Nanobody variants against a DUF4180 domain-containing protein

The target is a DUF4180 domain-containing protein from Cytophagales.

Target sequence: MNHSLHNINGQVIAELHANGTIIRDAQQFLEIMMNLPADKMVIHQACIDESFFDLRSGLAGEILQKVVNYSRQLGIVGDFSSYESKSLRDFIRESNKSNTVVFVSTLGDALKRLSA

Starting nanobody, numbered sequentially along the chain: EVQLVESGGRLVRTGGSLRLSCAASGRTSSIKDYGWFRQAPGKEREVVAAINAGNGDIWHADFVKGRFTISRDNAKNTVYLQMNSLKPEDTAVYYCAAAAAVGSDGVLEMYWGQGTQVTVSS

Folding the sequences together gives this model.
């Protein structure tokens, strides 16, 4: 699994590198998460299937459950401003209240939130 | 400083069943999760199943779903893989693994057992 390790404020964070979409279901996510050598990971929006951002698919809930159930943290870097669904916007805002799963616009912000 | 010892691998017929065991010792309190991996000749090692050491949450790869079940006996620090409806494609060396926290910086280290051979004959 291609990744980079970042050491920020004494915390090690793994950034996943992928060409295009490689996460299409929660099983693929768990397999990737299990193969990273850190309990904090960053993924870029483009590597995750667009159904994640349709809450009716259930994918977001399943992935967040795995992050929590396996005592990990996740940052998703991307542009979320174009999503018009109120339920999705509320979901992102609620998730961003903690540092367990965060949605941010830059890698730097993800690293800052995951190393806090 | 985590040690894992697998047992239970053997020759079985197609359709048969087998239970693998993995005994953990050493710094077992640092283990965050356990996994079963397998490696067939000429193929890369692949994850088969995983279990969270704290809350017991389990996961199984799609290619074994409904046939294999991971479980854990917390009192004995032992992880199991129950393998049912075995196919020749399941022939591989099976490895127990543990992801353990090394310190407080979030680094995880993987510890591996020696492997146990499972052979499924036609």
């Amino acid at each position: 699994m291609n990744h980079s390790l970042h050491n920020i404020n004494g915390q090690v964070i793994a950034e996943l590198h992928a060409n295009g979409t490689i996460i299409r279901d929660a099983q693929q996510f768990l397999e990737i998460m299990m193969n990273l050598p850190a309990d904090k990971m960053v993924i870029h929006q483009a590597c995750i299937d667009e159904s994640f951002f349709d809450l009716r698919s259930g994918l977001a809930g399943e992935i967040l459950q795995k992050v929590v159930n396996y005592s990990r943290q996740l940052g998703i870097v991307g542009d979320f401003s174009s999503y018009e669904s109120k339920s999705l916007r509320d979901f992102i805002r609620e998730s961003n209240k903690s540092n367990t799963v965060v949605f941010v616009s830059t890698l730097g912000d993800a690293l800052k939130r995951l190393s806090a | 400083e985590v040690q894992l010892v697998e047992s239970g691998g053997r020759l079985v017929r197609t359709g048969g069943s087998l239970r693998l065991s993995c005994a953990a010792s050493g710094r077992t309190s640092s283990i965050k999760d356990y996994g079963w991996f397998r490696q067939a000749p000429g193929k890369e090692r692949e994850v088969v199943a995983a279990i969270n050491a704290g809350n017991g949450d389990i996961w199984h790869a799609d290619f074994v779903k409904g046939r294999f079940t991971i479980s854990r006996d917390n009192a004995k620090n032992t992880v199991y893989l129950q393998m049912n409806s075995l196919k020749p494609e399941d022939t591989a060396v099976y490895y127990c693994a543990a992801a353990a926290a090394v310190g407080s910086d979030g680094v995880l280290e993987m510890y591996w057992g020696q492997g146990t051979q499972v052979t499924v004959s036609s």

Every structure and effect described here is a computed prediction, not a measurement.

Step 1 makes the binder swaps D57T/I58A in CDR2: a probable improvement. D57 hydrogen-bonds to target N69 and rests against it, while T57 keeps the packing without that bond. Position 58 only grazes target Y70 before and after. The contacts do not explain the gain, and neither swap can take sole credit. This variant becomes the template, the design on which further swaps are made and judged.

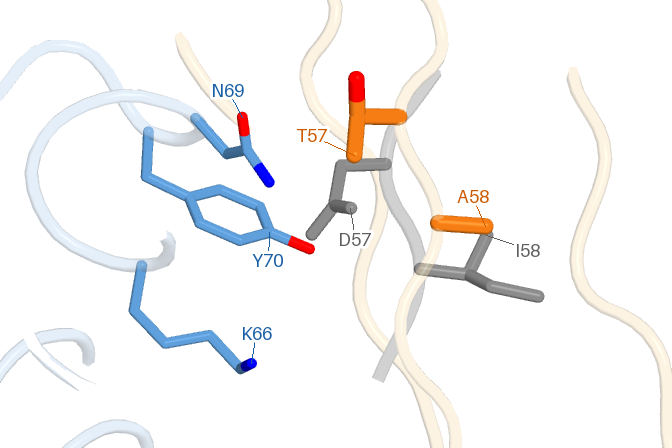
D57T/I58A beside target K66, N69 and Y70, with old side chains gray, new ones orange and target residues blue. Throughout, dashed lines are the polar contacts of just the one model drawn; the discussion ignores those that don't recur across predictions.

In step 2, N52D/A58G is expected to weaken the complex greatly. Binder N52 hydrogen-bonds to the backbone of target N69, and the variant cannot be placed reliably on the target. Aspartate lacks the amide's hydrogen-bond donor and glycine may loosen CDR2, so either could be responsible. The template stays.

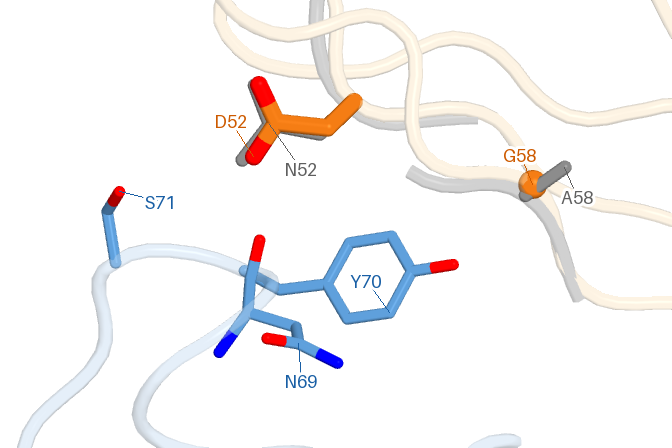
N52D/A58G laid onto the template's pose, near target N69, Y70 and S71.

The predicted effect of step 3, A99T/S104Y in CDR3, is about neutral. A99 brushes target R72, and T99 also reaches lightly to target M34. A backbone hydrogen bond between position 104 and target Q11 gives way to a glancing contact, while binder A50 settles against M34. These small changes may cancel or matter little, and neither swap is kept.

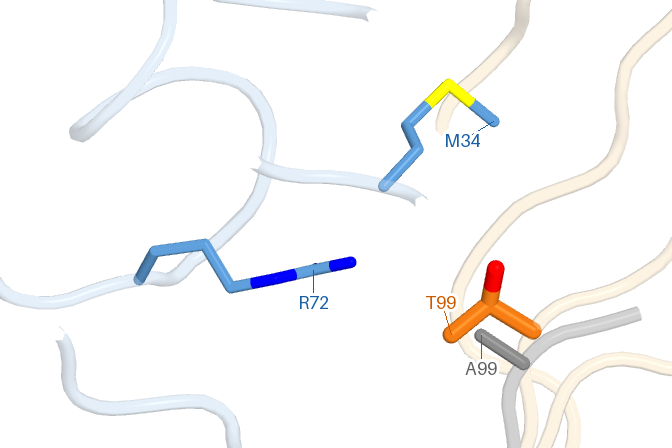
A99T with target M34 and R72.

For step 4, D33N/D105T, modelled binding shows little change. In CDR1, D33 lies against target M34 and Y70 and forms a salt bridge with target R72. N33 keeps the packing and hydrogen-bonds to R72, suggesting that a neutral group of the same size can serve. T105 retains the backbone bond to target V12 but loses its packing there. The template is unchanged.

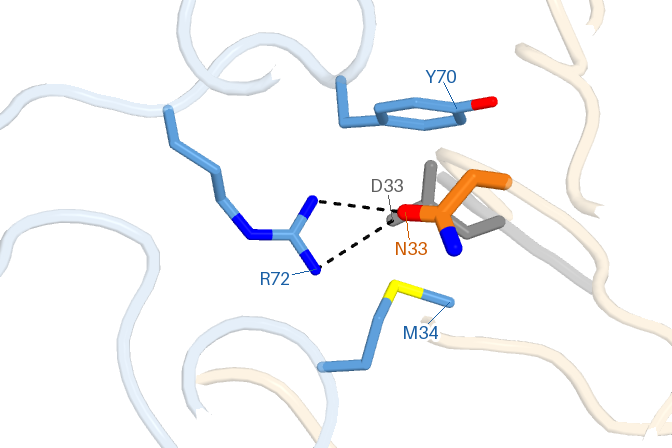
D33N among target M34, Y70 and R72.

Step 5 changes the binder by L108N, and a large loss of predicted binding follows. In CDR3, L108 pairs its backbone with target P37 and nestles against target P37, A38, D39 and R72. With asparagine, no dependable binding arrangement emerges. Its size is similar, so the likely problem is a polar amide where this loop favors a nonpolar surface. Leucine stays.

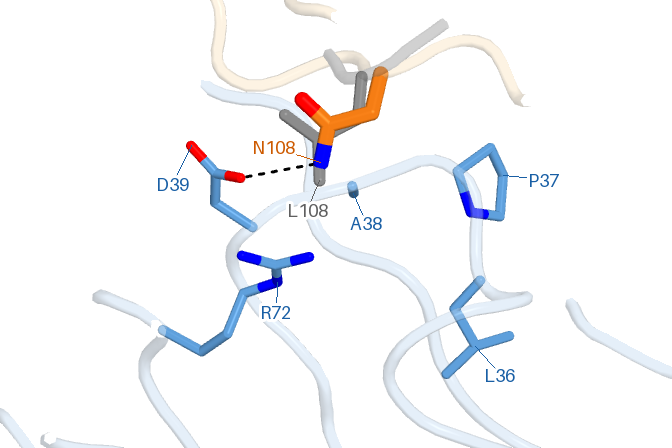
L108N beside target L36, P37, A38, D39 and R72.

Step 6 is V107L: a probable improvement. V107 contacts target V12 on a strand, and the longer leucine spans both V12 and loop residue P37, plausibly burying more hydrophobic surface. Elsewhere, binder W59 gains a backbone hydrogen bond with target Y70, and binder S104 loses its bond to target Q11. L107 joins the template.

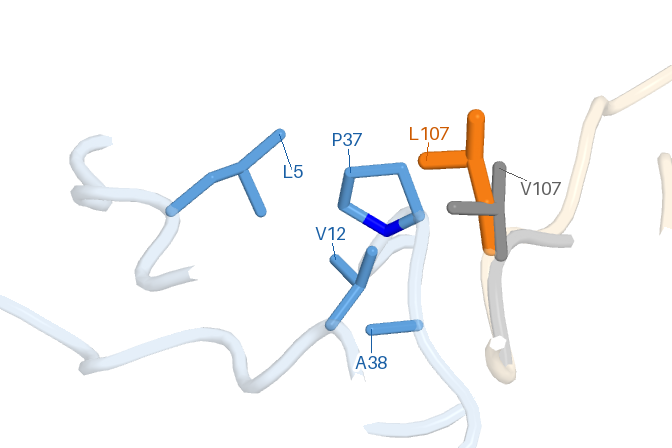
V107L with target L5, V12, P37 and A38.

In step 7, K32N/A50D is expected to weaken the complex severely. Binder K32 forms a salt bridge with target D39, though it also sits near the like charge of target R72. Binder A50 lies against target Y70 and shares a backbone hydrogen bond with it. The variant has no trustworthy placement, perhaps from losing the bridge, pressing a carboxylate against the tyrosine, or both. Both swaps are dropped.

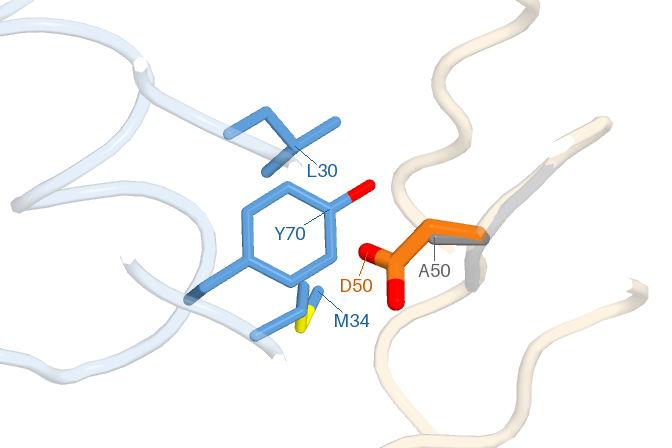
A50D laid onto the template's pose, near target L30, M34 and Y70.

The effect of step 8, D105A/L107W, is a reduction in predicted binding. A105 keeps the backbone bond to target V12 but no longer packs there. W107 holds leucine's contacts and adds target L5, while binder L108 gains contact with target R72. A wider reach evidently need not mean a better fit, though the cost cannot be assigned to either swap. The template stands.

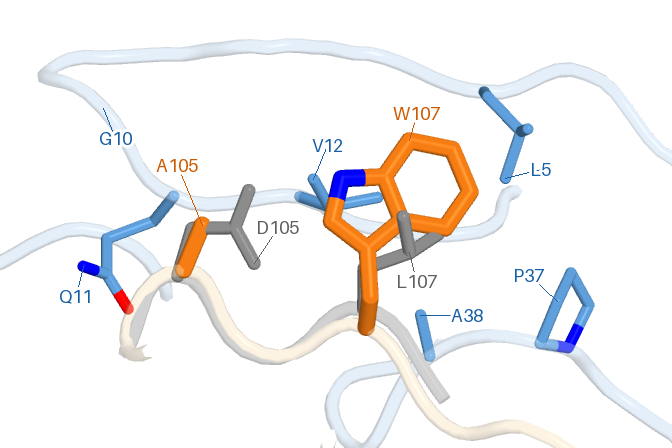
D105A/L107W with target L5, G10, Q11, V12, P37 and A38.

For step 9, A58V/D105T, computed binding is about the same. Position 58 still only skims target Y70. T105 preserves the backbone bond to target V12 and shifts its packing from V12 to target G10. As in step 4, threonine appears tolerated, perhaps because that bond needs no particular side chain. Neither swap is carried forward.

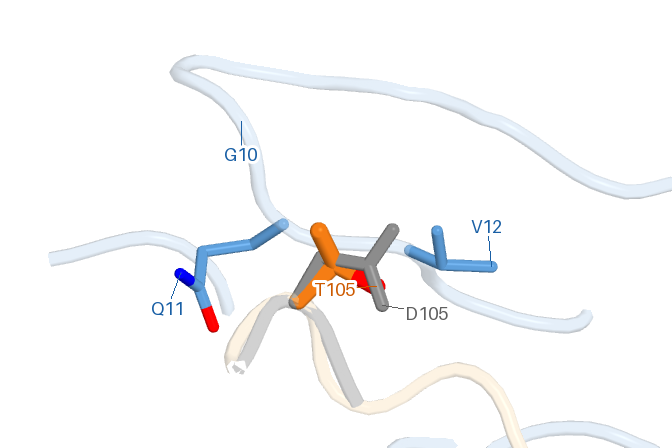
D105T beside target G10, Q11 and V12.

Step 10 changes the binder by D33R/D105Y, and predicted binding falls sharply. The template's D33 pairs with target R72 and its D105 sits on target V12, but the variant's contacts are too uncertain to read. A long, positive side chain facing R72 is a plausible cause, although the bulky tyrosine may contribute. The template is retained.

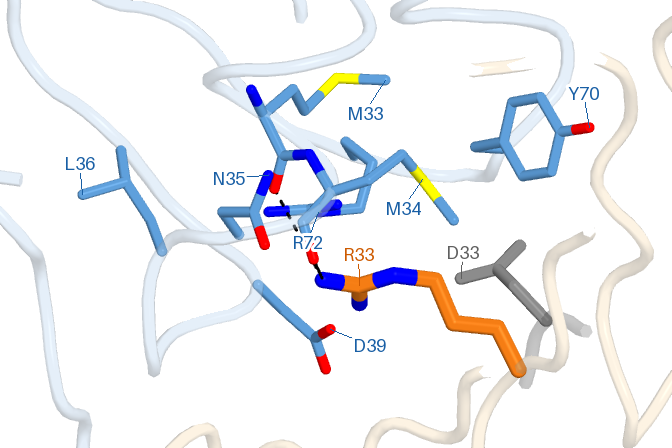
D33R among target M34, N35, D39, Y70 and R72.

Step 11 is D105N/M110I: a probable large improvement. N105 keeps both the backbone bond and the packing with target V12 while shedding a negative charge. Binder M110 brushes target M34 and N35, and I110 adds a light touch on target L36. Binder A50 gains packing with M34, and binder L107 loses it with target P37. Removing the charge or reshaping CDR3 may help, but these modest shifts do not explain the size of the gain. Both swaps enter the template.

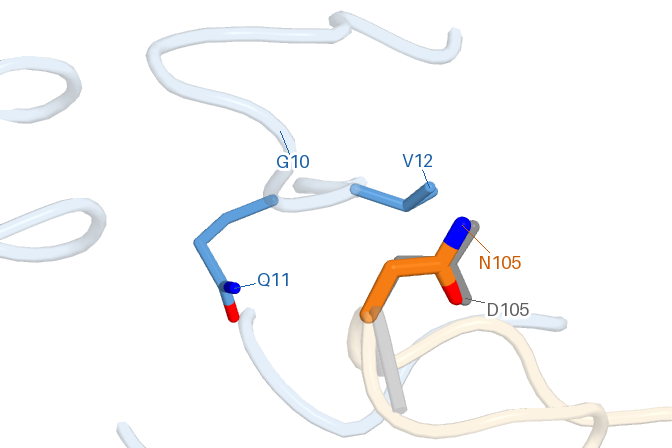
D105N beside target G10, Q11 and V12.

In step 12, L108F is expected to weaken the complex greatly. F108 keeps leucine's backbone bond and loop contacts and also reaches target R72. Binder D33 and L107 gain some packing, but binder K32 loses its salt bridge to target D39, and framework residue V47 loses contact with target Q27. The larger ring may fit only by shifting the rest of the binder. The template keeps leucine.

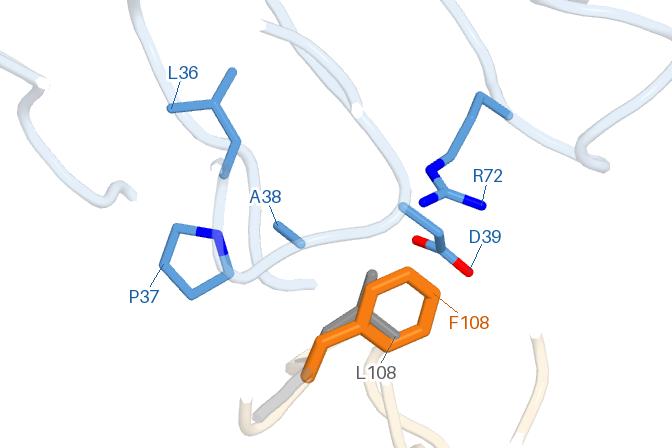
L108F beside target L36, P37, A38, D39 and R72.

The predicted effect of step 13, N52D/G106Q, is a steep reduction in binding. Binder N52 bonds to the backbone of target N69 and leans on target Y70, while binder G106 pairs backbone to backbone with target D39. No reliable complex emerges for the variant. Glutamine may crowd the glycine's site, and N52D has now appeared in two large losses, though always with another swap. Neither is adopted.

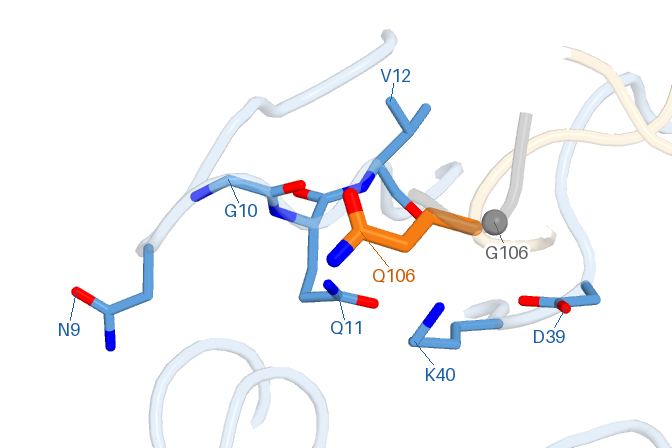
G106Q laid onto the template's pose, near target G10, Q11, V12, D39 and K40.

For step 14, N105T/L108V, modelled binding shows a large decrease. T105 keeps the backbone bond to target V12 but loses the packing. V108 meets the same target residues as leucine, and binder S104 regains its bond to target Q11, so the contacts explain little. The shorter valine may fill the loop poorly, or threonine may give up a benefit of N105. The template holds.

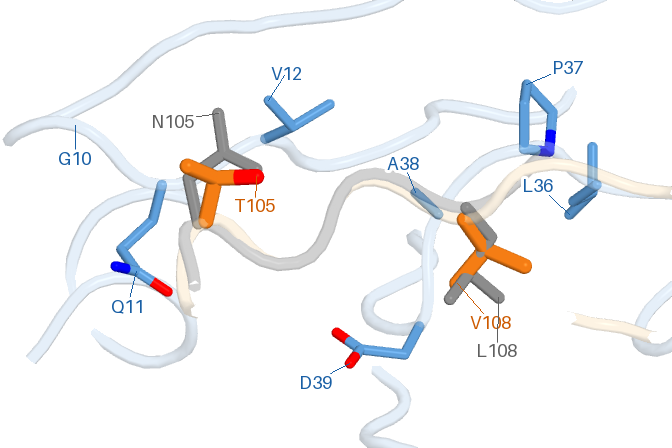
N105T/L108V with target G10 to V12 and L36 to D39.

Step 15 changes the binder by D33Q, and a large impairment of binding is predicted. D33 rests on target Y70 and pairs with target R72, whereas the glutamine variant finds no convincing position. Because neutral asparagine is tolerated on an earlier template, extra length seems a likelier cause than lost charge. D33 remains.

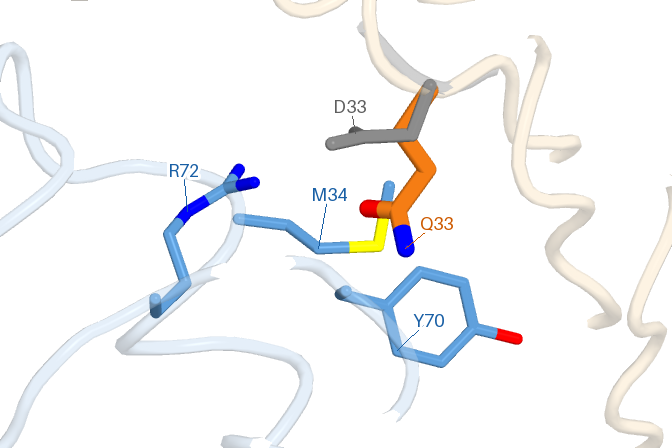
D33Q laid onto the template's pose, near target M34, Y70 and R72.

Step 16 is L107P/L108Y: a probable large impairment. P107 keeps contact with target V12 and adds target P37, while Y108 retains leucine's contacts and adds target R72. Farther away, backbone hydrogen bonds disappear between binder V47 and target E31 and between binder T57 and target Y70. As in step 12, a ring at 108 may displace the binder, though proline could also distort CDR3. Neither swap is kept.

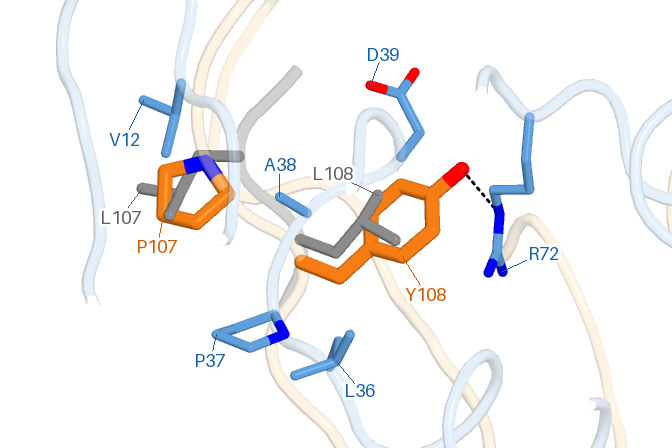
L107P/L108Y with target V12, L36 to D39 and R72.

The best design overall is the template from step 11. It carries D57T/I58A/D105N/V107L/M110I and is predicted to bind far better than the start.

Final sequence: EVQLVESGGRLVRTGGSLRLSCAASGRTSSIKDYGWFRQAPGKEREVVAAINAGNGTAWHADFVKGRFTISRDNAKNTVYLQMNSLKPEDTAVYYCAAAAAVGSNGLLEIYWGQGTQVTVSS

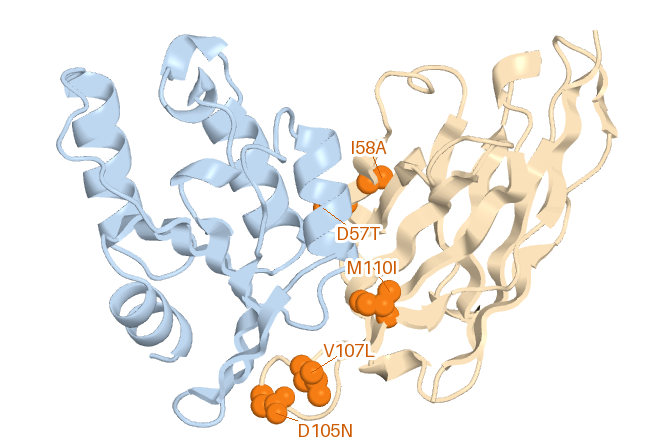
The whole final complex, with the target pale blue, the binder pale orange and side chains that differ from the start as orange spheres.

The predictions favor a CDR3 whose backbone at positions 105, 106 and 108 hydrogen-bonds to target V12, D39 and P37, respectively. Leucine is the clear preference at binder 108, where a polar or aromatic replacement alone is very costly, and leucine also outperforms valine at 107. N105 and I110 are favored as a pair, as are T57 and A58. Keeping glycine at 106 is prudent, although its role is not isolated.

Around target Y70 and R72, the predictions favor a short polar side chain at binder 33, aspartate or possibly asparagine, with binder K32 facing target D39. The best design sets a small A50 against target M34 and Y70, polar N52 and T57 beside target N69, and hydrophobic V47 and W59 along the helix bearing target Q27, L30 and E31. Binder positions 58, 99 and 104 appear more forgiving. The main things to avoid are longer side chains at 33 and departures from leucine at 108. On the weaker evidence of paired swaps, the predictions also disfavor aspartate at 50 or 52 and tryptophan or proline at 107.